A minibinder against an EthD domain-containing protein

The target was an EthD domain-containing protein from Mycobacteriales.

Target sequence: MSAAVLFAWSSPTSQETDAEFNQWYDTVHAPQVKEAIGTEVRLNRYLLSEPNADNAATVPRYLAVYEFSDTDVATAHAALMGAFKGRKFDMSPTIDSKAGSMQWYTPVQ

Starting binder: SEDIKEAIKAVKEAIKLVEKNPTNKDKEKGYKKLRKAAEKLGNTPLFPMMLQALYMFEQNDPSKRDFMIMFLYALLSKLEQ

Predicted starting complex, target first:
């Protein structure tokens, strides 16, 4: 079971950049996150889906759920931050960094 | 270039400020340096990332602090290329 979970929210800059954003995310960004934290990271990506259309976002919003089996939040966070400090990330101009956020979780049970 | 070197300094100072929970006075000084650096890069491909840095630094949202630090390091990497 996972010892720690990272929720990473991200969005493209527009509907028009969505395809390029996802290709970069899946082929460049996610592998770099996994490499930074470790080989036992499972990733699932989700598109935000608002049941009430009046609340729907005009630009797609994605959630990446990274699950770590052999580390804790403090260690994974330090490893990820260290990789950014080490210039190990290639950022795409298609990401809307203003819309990004992330949260760390541990299992309740 | 001197404009890129100025931007590198401004981003490095912004990182230090974000990591230390700055006073309002220190935050304003950091913002002014970032804005000045961004204006000097206004005709370059780096301008959009500088503007995003300015926005996030001004918002100073505690729930996005780690994301902001990571973005600033990514911007620094871009500037240093």
């Amino acid at each position: 079971m996972s010892a720690a979970v990272l929720f990473a929210w991200s969005s493209p800059t527009s509907q028009e950049t969505d395809a390029e954003f996802n290709q970069w995310y899946d082929t460049v960004h996610a592998p770099q996150v996994k490499e930074a934290i470790g080989t036992e990271v499972r990733l699932n990506r989700y598109l935000l889906s608002e049941p009430n259309a009046d609340n729907a976002a005009t630009v797609p919003r994605y959630l990446a759920v990274y699950e770590f089996s052999d580390t804790d939040v403090a260690t994974a966070h330090a490893a990820l931050m260290g990789a950014f400090k080490g210039r190990k990330f290639d950022m795409s101009p298609t990401i809307d960094s203003k819309a990004g956020s992330m949260q760390w979780y541990t299992p309740v049970q | 270039s001197e404009d890129i070197k100025e931007a590198i300094k401004a981003v490095k100072e912004a990182i230090k400020l974000v990591e230390k929970n700055p006073t309002n006075k220190d935050k304003e000084k950091g913002y002014k340096k970032l804005r000045k650096a961004a204006e000097k890069l206004g005709n370059t491909p780096l301008f959009p990332m500088m503007l995003q840095a300015l926005y996030m630094f001004e918002q100073n949202d505690p729930s996005k602090r780690d994301f902001m630090i990571m973005f600033l390091y990514a911007l620094l990497s871009k500037l240093e290329q």

All structures and binding effects described here were computed, and would need experiments to confirm them.

Round 1. K78L/E80H changed the binder's fourth helix, where K78 grazed target M91 and E80 formed a salt bridge with target R87. Introducing the pair brought a large decline in predicted binding. L78 found no steady partner, H80 only brushed R87, and binder L76 lost contact with that arginine. The broken salt bridge was a plausible cause, although neither mutation was tested alone.

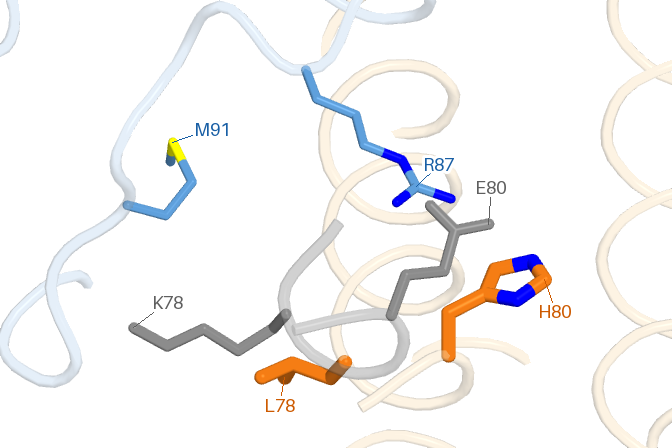
K78L/E80H beside target R87 and M91, with old side chains in gray, new ones in orange and target residues in blue. In every panel, a dashed line is a polar contact in that particular model; the description keeps to bonds found in a majority of the models.

Round 2. Q52F replaced a third-helix glutamine that hydrogen-bonded to the backbone and side chain of target S97. For this binder, the mutation was predicted to hinder binding. The phenyl ring lay against target S97 and K98 but could not supply those bonds, which probably mattered more than added bulk.

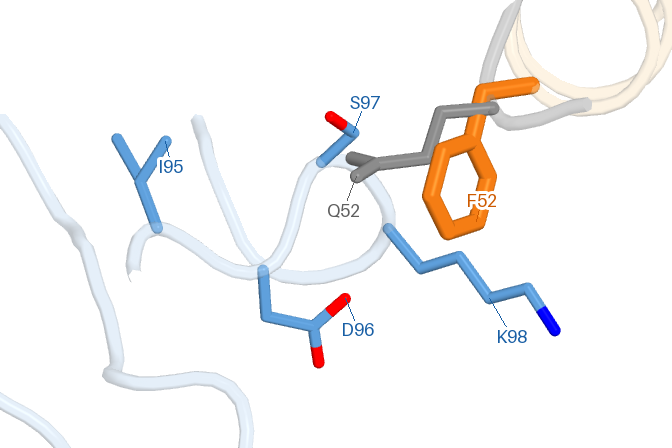
Q52F with target I95, D96, S97 and K98.

Round 3. Y73L exchanged a fourth-helix tyrosine that rested against target F84 and K85. With leucine there, the binder's engagement was expected to be severely impaired. The complex could not be modelled reliably. Leucine presumably lacked the broad, flat surface that suited the neighbouring aromatic ring and lysine chain.

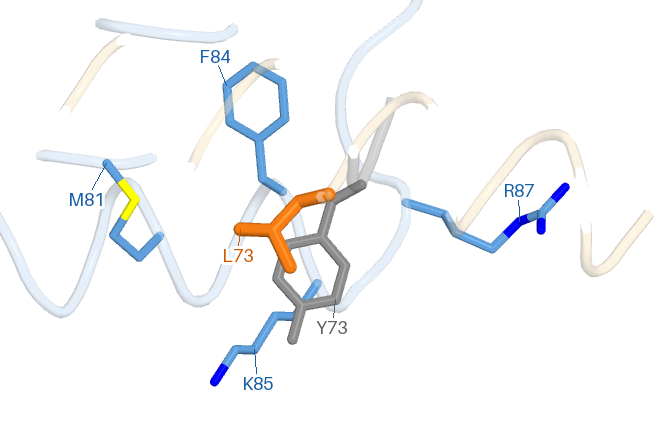
Y73L with target M81, F84, K85 and R87.

Round 4. E80K reversed the charge of the binder residue paired with target R87. The design ended up binding worse in the prediction. K80 scarcely reached the arginine, and binder L76 again lost its contact. Replacing an attractive pair with like charges was the likely reason.

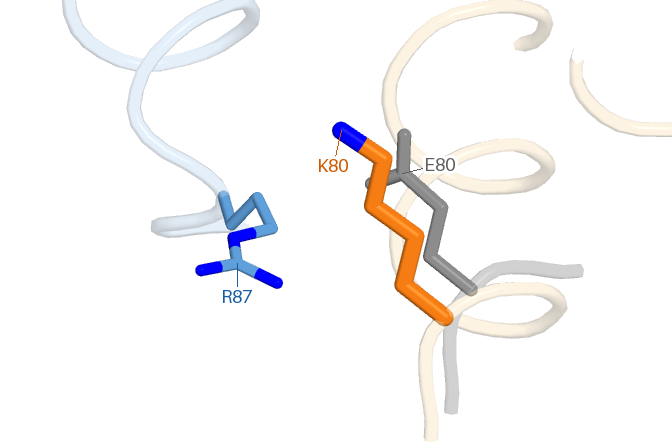
E80K with target R87.

Round 5. E80N put a shorter, neutral amide in place of the same partner of target R87. What followed was a decline in computed binding. The salt bridge and the packing of binder L76 both disappeared, and new backbone hydrogen bonds from the binder's loop did not compensate. Losing the attraction thus seemed costly even without repulsion.

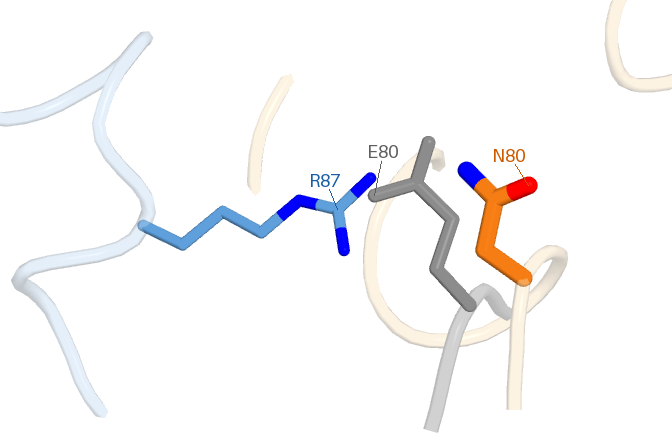
E80N with target R87.

Round 6. F67Q replaced a fourth-helix phenylalanine that lay across target S97, G100 and S101. For this binder, the mutation helped predicted binding, and the variant succeeded the starting design as the running best. Q67 touched target S101 and M102, binder M56 reached target K98, and binder K64 bonded to the backbone of target G100. Binder Q52 gave up a bond to S97, and K64 its packing against S101. A flexible, polar side chain may have suited this stretch of serines and backbone better than a rigid ring.

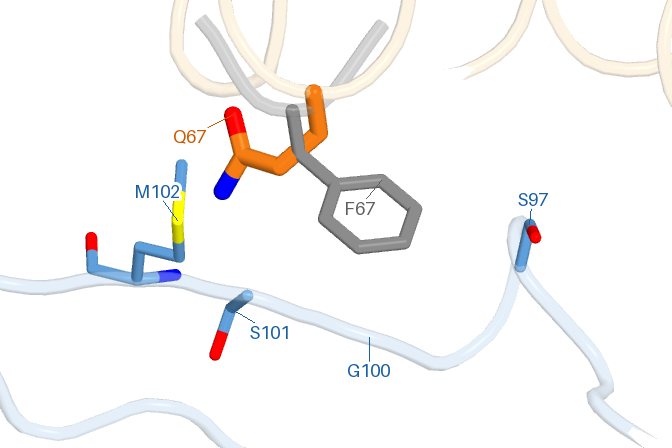
F67Q with target S97, G100, S101 and M102.

Round 7. D66L/Y73I/E80Q altered the fourth helix along its length. Binder D66 had hydrogen-bonded to target H77 and touched target M81, while Y73 covered target F84 and K85, and E80 paired with target R87. Once the binder took on these mutations, its modelled engagement was greatly impaired. No trustworthy arrangement emerged. Earlier rounds made positions 73 and 80 likely contributors, leaving the part played by D66L unknown.

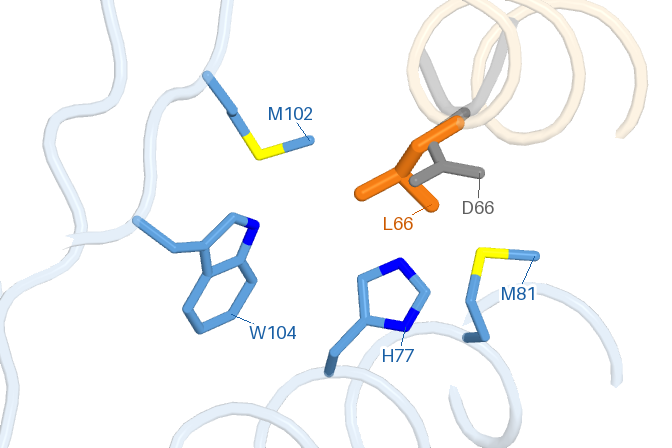
D66L with target H77, M81, M102 and W104.

Round 8. I69T/Y73A shrank binder I69, which touched target M81, and binder Y73, which lay against target F84 and K85. As for this pair, the binder ended up with far worse predicted binding. Its position on the target was uncertain. Stripping nonpolar surface from successive helical turns offered a reasonable explanation, consistent with Y73L.

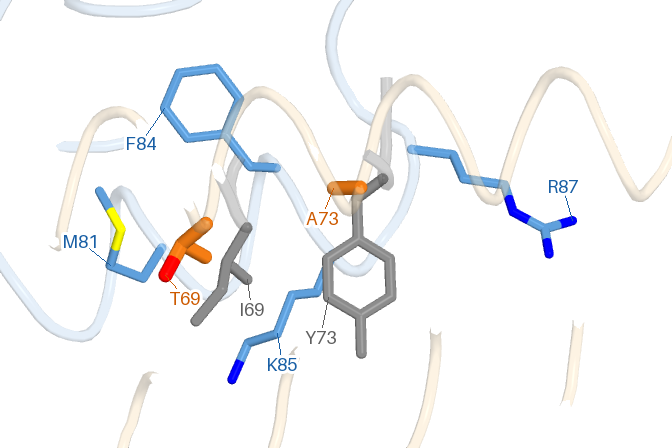
I69T/Y73A with target M81, F84, K85 and R87.

Round 9. Q52L/M70P replaced a glutamine then bonded to the backbone of target I95 and S97, and a methionine nestled among target L80, M81, F84 and M102. Introducing both gave a steep decline in computed binding. No new contacts could be assigned with confidence. Proline probably distorted the fourth helix and left the hydrophobic patch unfilled, while leucine lacked glutamine's hydrogen-bonding groups, but these effects could not be separated.

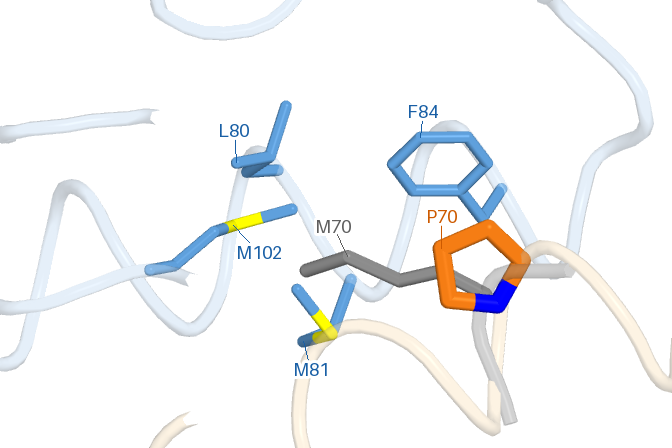
M70P with target L80, M81, F84 and M102.

Round 10. K16E/F71H changed a first-helix lysine with no steady target contact and a fourth-helix phenylalanine that leaned on target S97. The pair was predicted to help binding and joined F67Q in the running best. H71 kept the packing and added a hydrogen bond to S97, binder Q52 regained its own bond to that serine, and binder M70 lost touch with target L80. E16 stayed off the interface. A polar ring meeting the serine hydroxyl could explain the gain, although F71H was never tested alone.

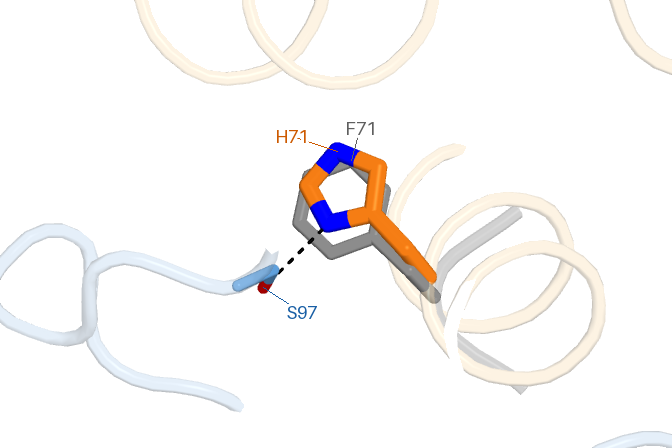
F71H with target S97.

Round 11. E19D shortened a first-helix acid that had no regular partner on the target. With this mutation, the binder's engagement was expected to be preserved, and the running best stood. D19 likewise made no lasting contact, so the interface presumably felt little difference.

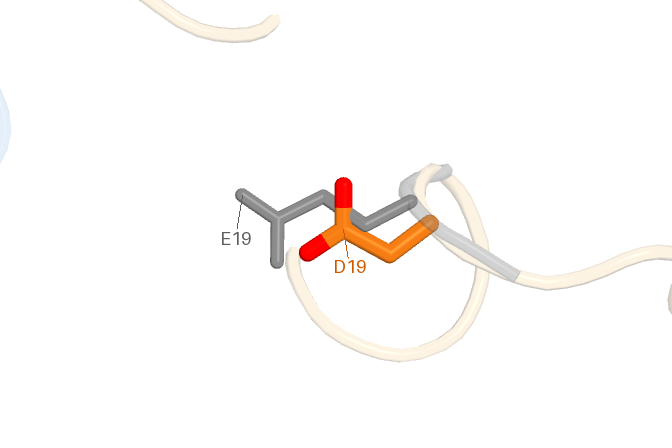
E19D, with no target residue near enough to be drawn.

Round 12. K78R replaced a binder lysine that now formed a salt bridge with target D90 and a hydrogen bond to the backbone of target M91. The design ended up binding about as well as before in the prediction and was not kept. R78 held neither contact, while binder Q67 gained a bond to the backbone of target S101. Either that bond compensated or the lysine had contributed little.

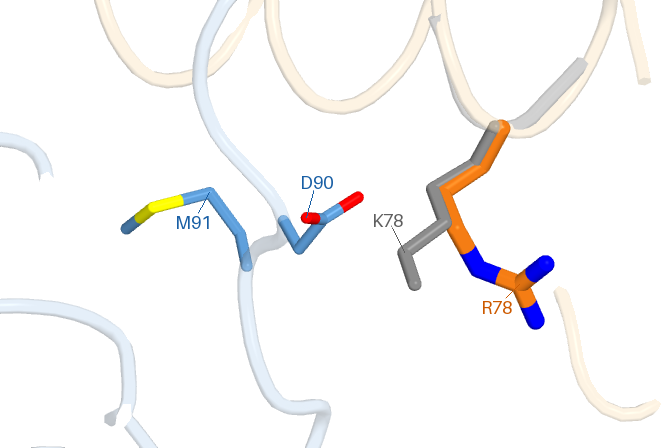
K78R with target D90 and M91.

Round 13. P62Q changed a proline in the loop before the fourth helix, with no stable hold on the target. Introducing it produced no appreciable shift in predicted binding, and proline was retained. Q62 also found no partner, and the loop apparently tolerated a less rigid residue.

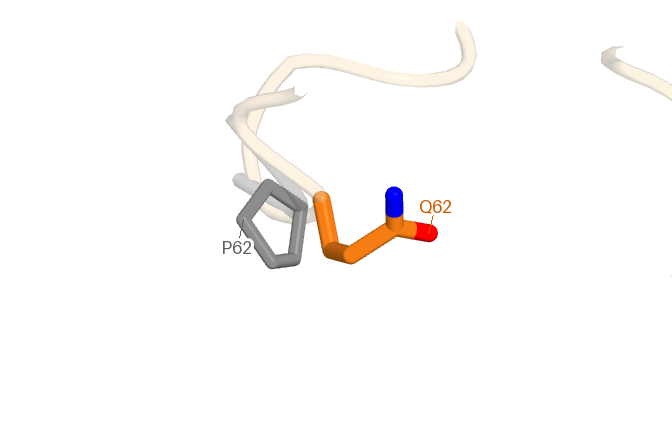
P62Q, with no target residue near enough to be drawn.

Round 14. M56G/E80D removed a third-helix side chain lying against target S97 and K98 and shortened the acid paired with target R87. For this binder, the combination greatly hindered modelled binding. D80 kept the salt bridge, but G56 hardly reached S97, and binder Q52 and H71 lost hydrogen bonds to that serine. Binder M70 shifted from target M81 to M91, and binder D66 reached target M102 and W104. Lost packing and a more flexible helix may have unsettled the interface, though the shorter acid could also have pulled it out of place.

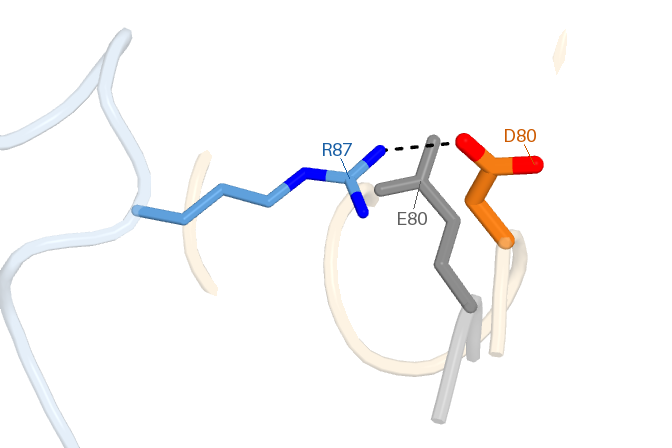
E80D with target R87.

Round 15. D66E lengthened the binder acid that hydrogen-bonded to target H77 and touched target M81. With glutamate there, engagement was predicted to be preserved, and the mutation was not carried forward. E66 kept those contacts, although binder Q52 lost a bond to target S97 and binder I69 left M81. The site seemed to accept a carboxylate of either length.

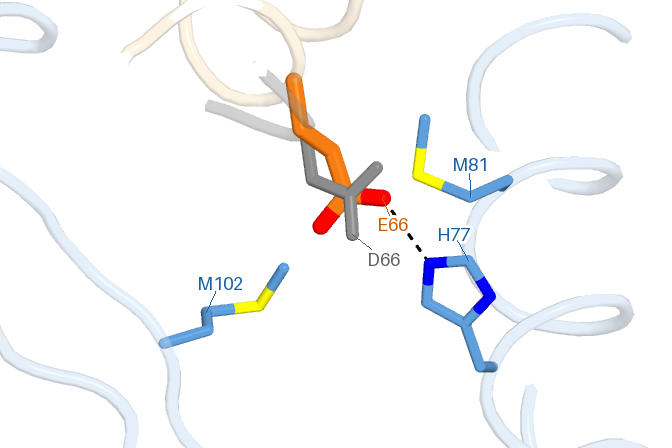
D66E with target H77, M81 and M102.

Round 16. K12E/Q59I/S77K changed first- and third-helix residues without steady target contacts, together with binder S77, which touched target R87. The binder ended up with better predicted binding, and all three mutations entered the running best. K77 still lay against R87, hydrogen-bonded to the backbone of target R87 and F89, and formed a salt bridge with target D90. Binder Q52 traded a bond to target S97 for one to the backbone of target K98, while E12 and I59 remained unengaged. Lysine's long reach and positive tip plausibly suited this loop's carbonyls and acid, but no variant isolated its effect.

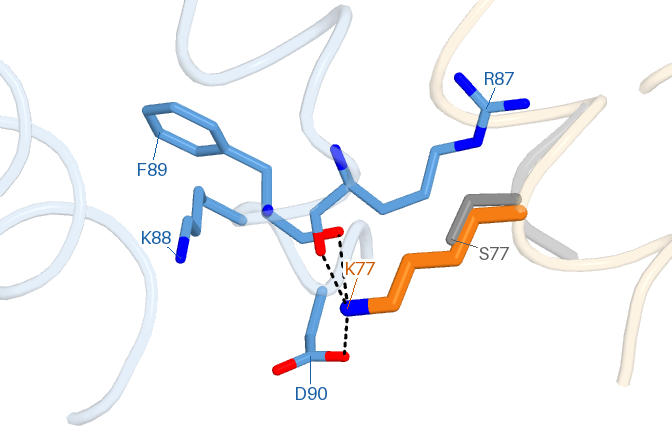
S77K with target R87, K88, F89 and D90.

Round 17. A14G/P62Q/L72G altered the first helix, the loop and the fourth helix at residues lacking consistent target contact. Introducing them brought a large decline in predicted binding. The new residues made no steady contacts either, so direct interactions did not explain it. Elsewhere, binder Q52 lost its backbone bonds to target S97 and K98 and binder M56 left S97, while other contacts formed. Since P62Q alone had been neutral, the glycines may have weakened the helices supporting the interface.

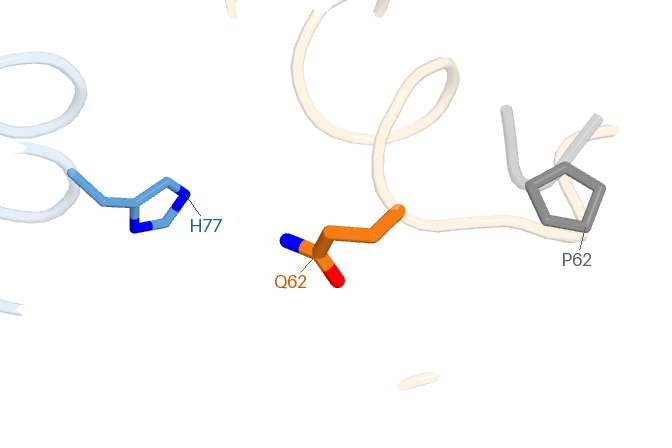
P62Q with target H77, the old binder superimposed on the new pose.

Round 18. K78R recurred, this time with the binder lysine bonded only to the backbone of target M91. For this binder, the mutation was binding-neutral in the prediction and was not kept. R78 merely skimmed target M91 and P93, again suggesting that the lysine's bond was dispensable.

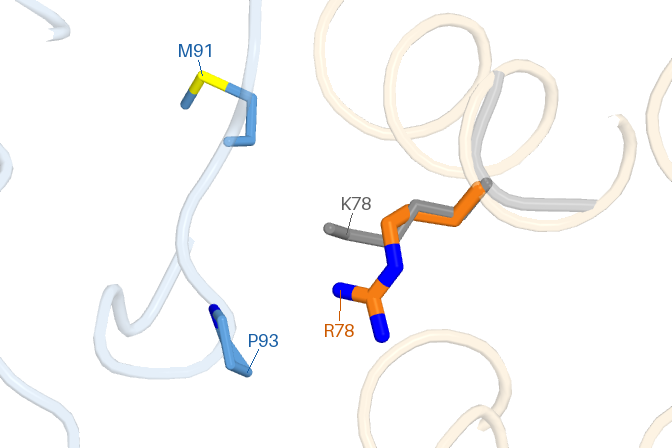
K78R with target M91 and P93.

The best design overall came from round 16 and carried K12E/K16E/Q59I/F67Q/F71H/S77K. It was predicted to bind far better than the starting binder, through a confidently modelled interface.

Final binder: SEDIKEAIKAVEEAIELVEKNPTNKDKEKGYKKLRKAAEKLGNTPLFPMMLQALYMFEINDPSKRDQMIMHLYALLKKLEQ

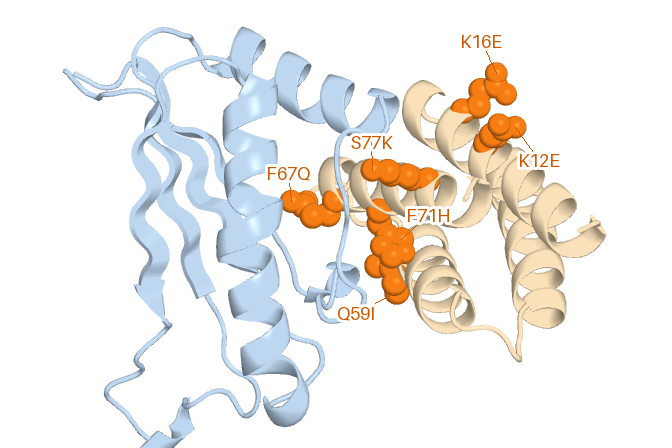
The final complex, with the target in pale blue, the binder in pale orange and side chains that differ from the start as orange spheres.

The predictions favored a nonpolar centre on the binder's fourth helix: M70 against target M81, F84 and M102, flanked by I69 and A74, with the aromatic Y73 over target F84 and K85. Toward the helix's end, they favored an acid at position 80 for target R87 and, on evidence from a combined change, lysine at 77 for target D90 and the nearby backbone. Along target S97 to M102, the preferred binder residues were the polar Q52, Q67 and H71, supported by packing from Y55 and M56 and by hydrogen bonds from K64. Binder position 66 accepted either acid opposite target H77, and position 78 either lysine or arginine. The predictions disfavored losing the charge at 80, the ring at 73 or the amide at 52, as well as designs that put glycine or proline into the helices, even away from the interface.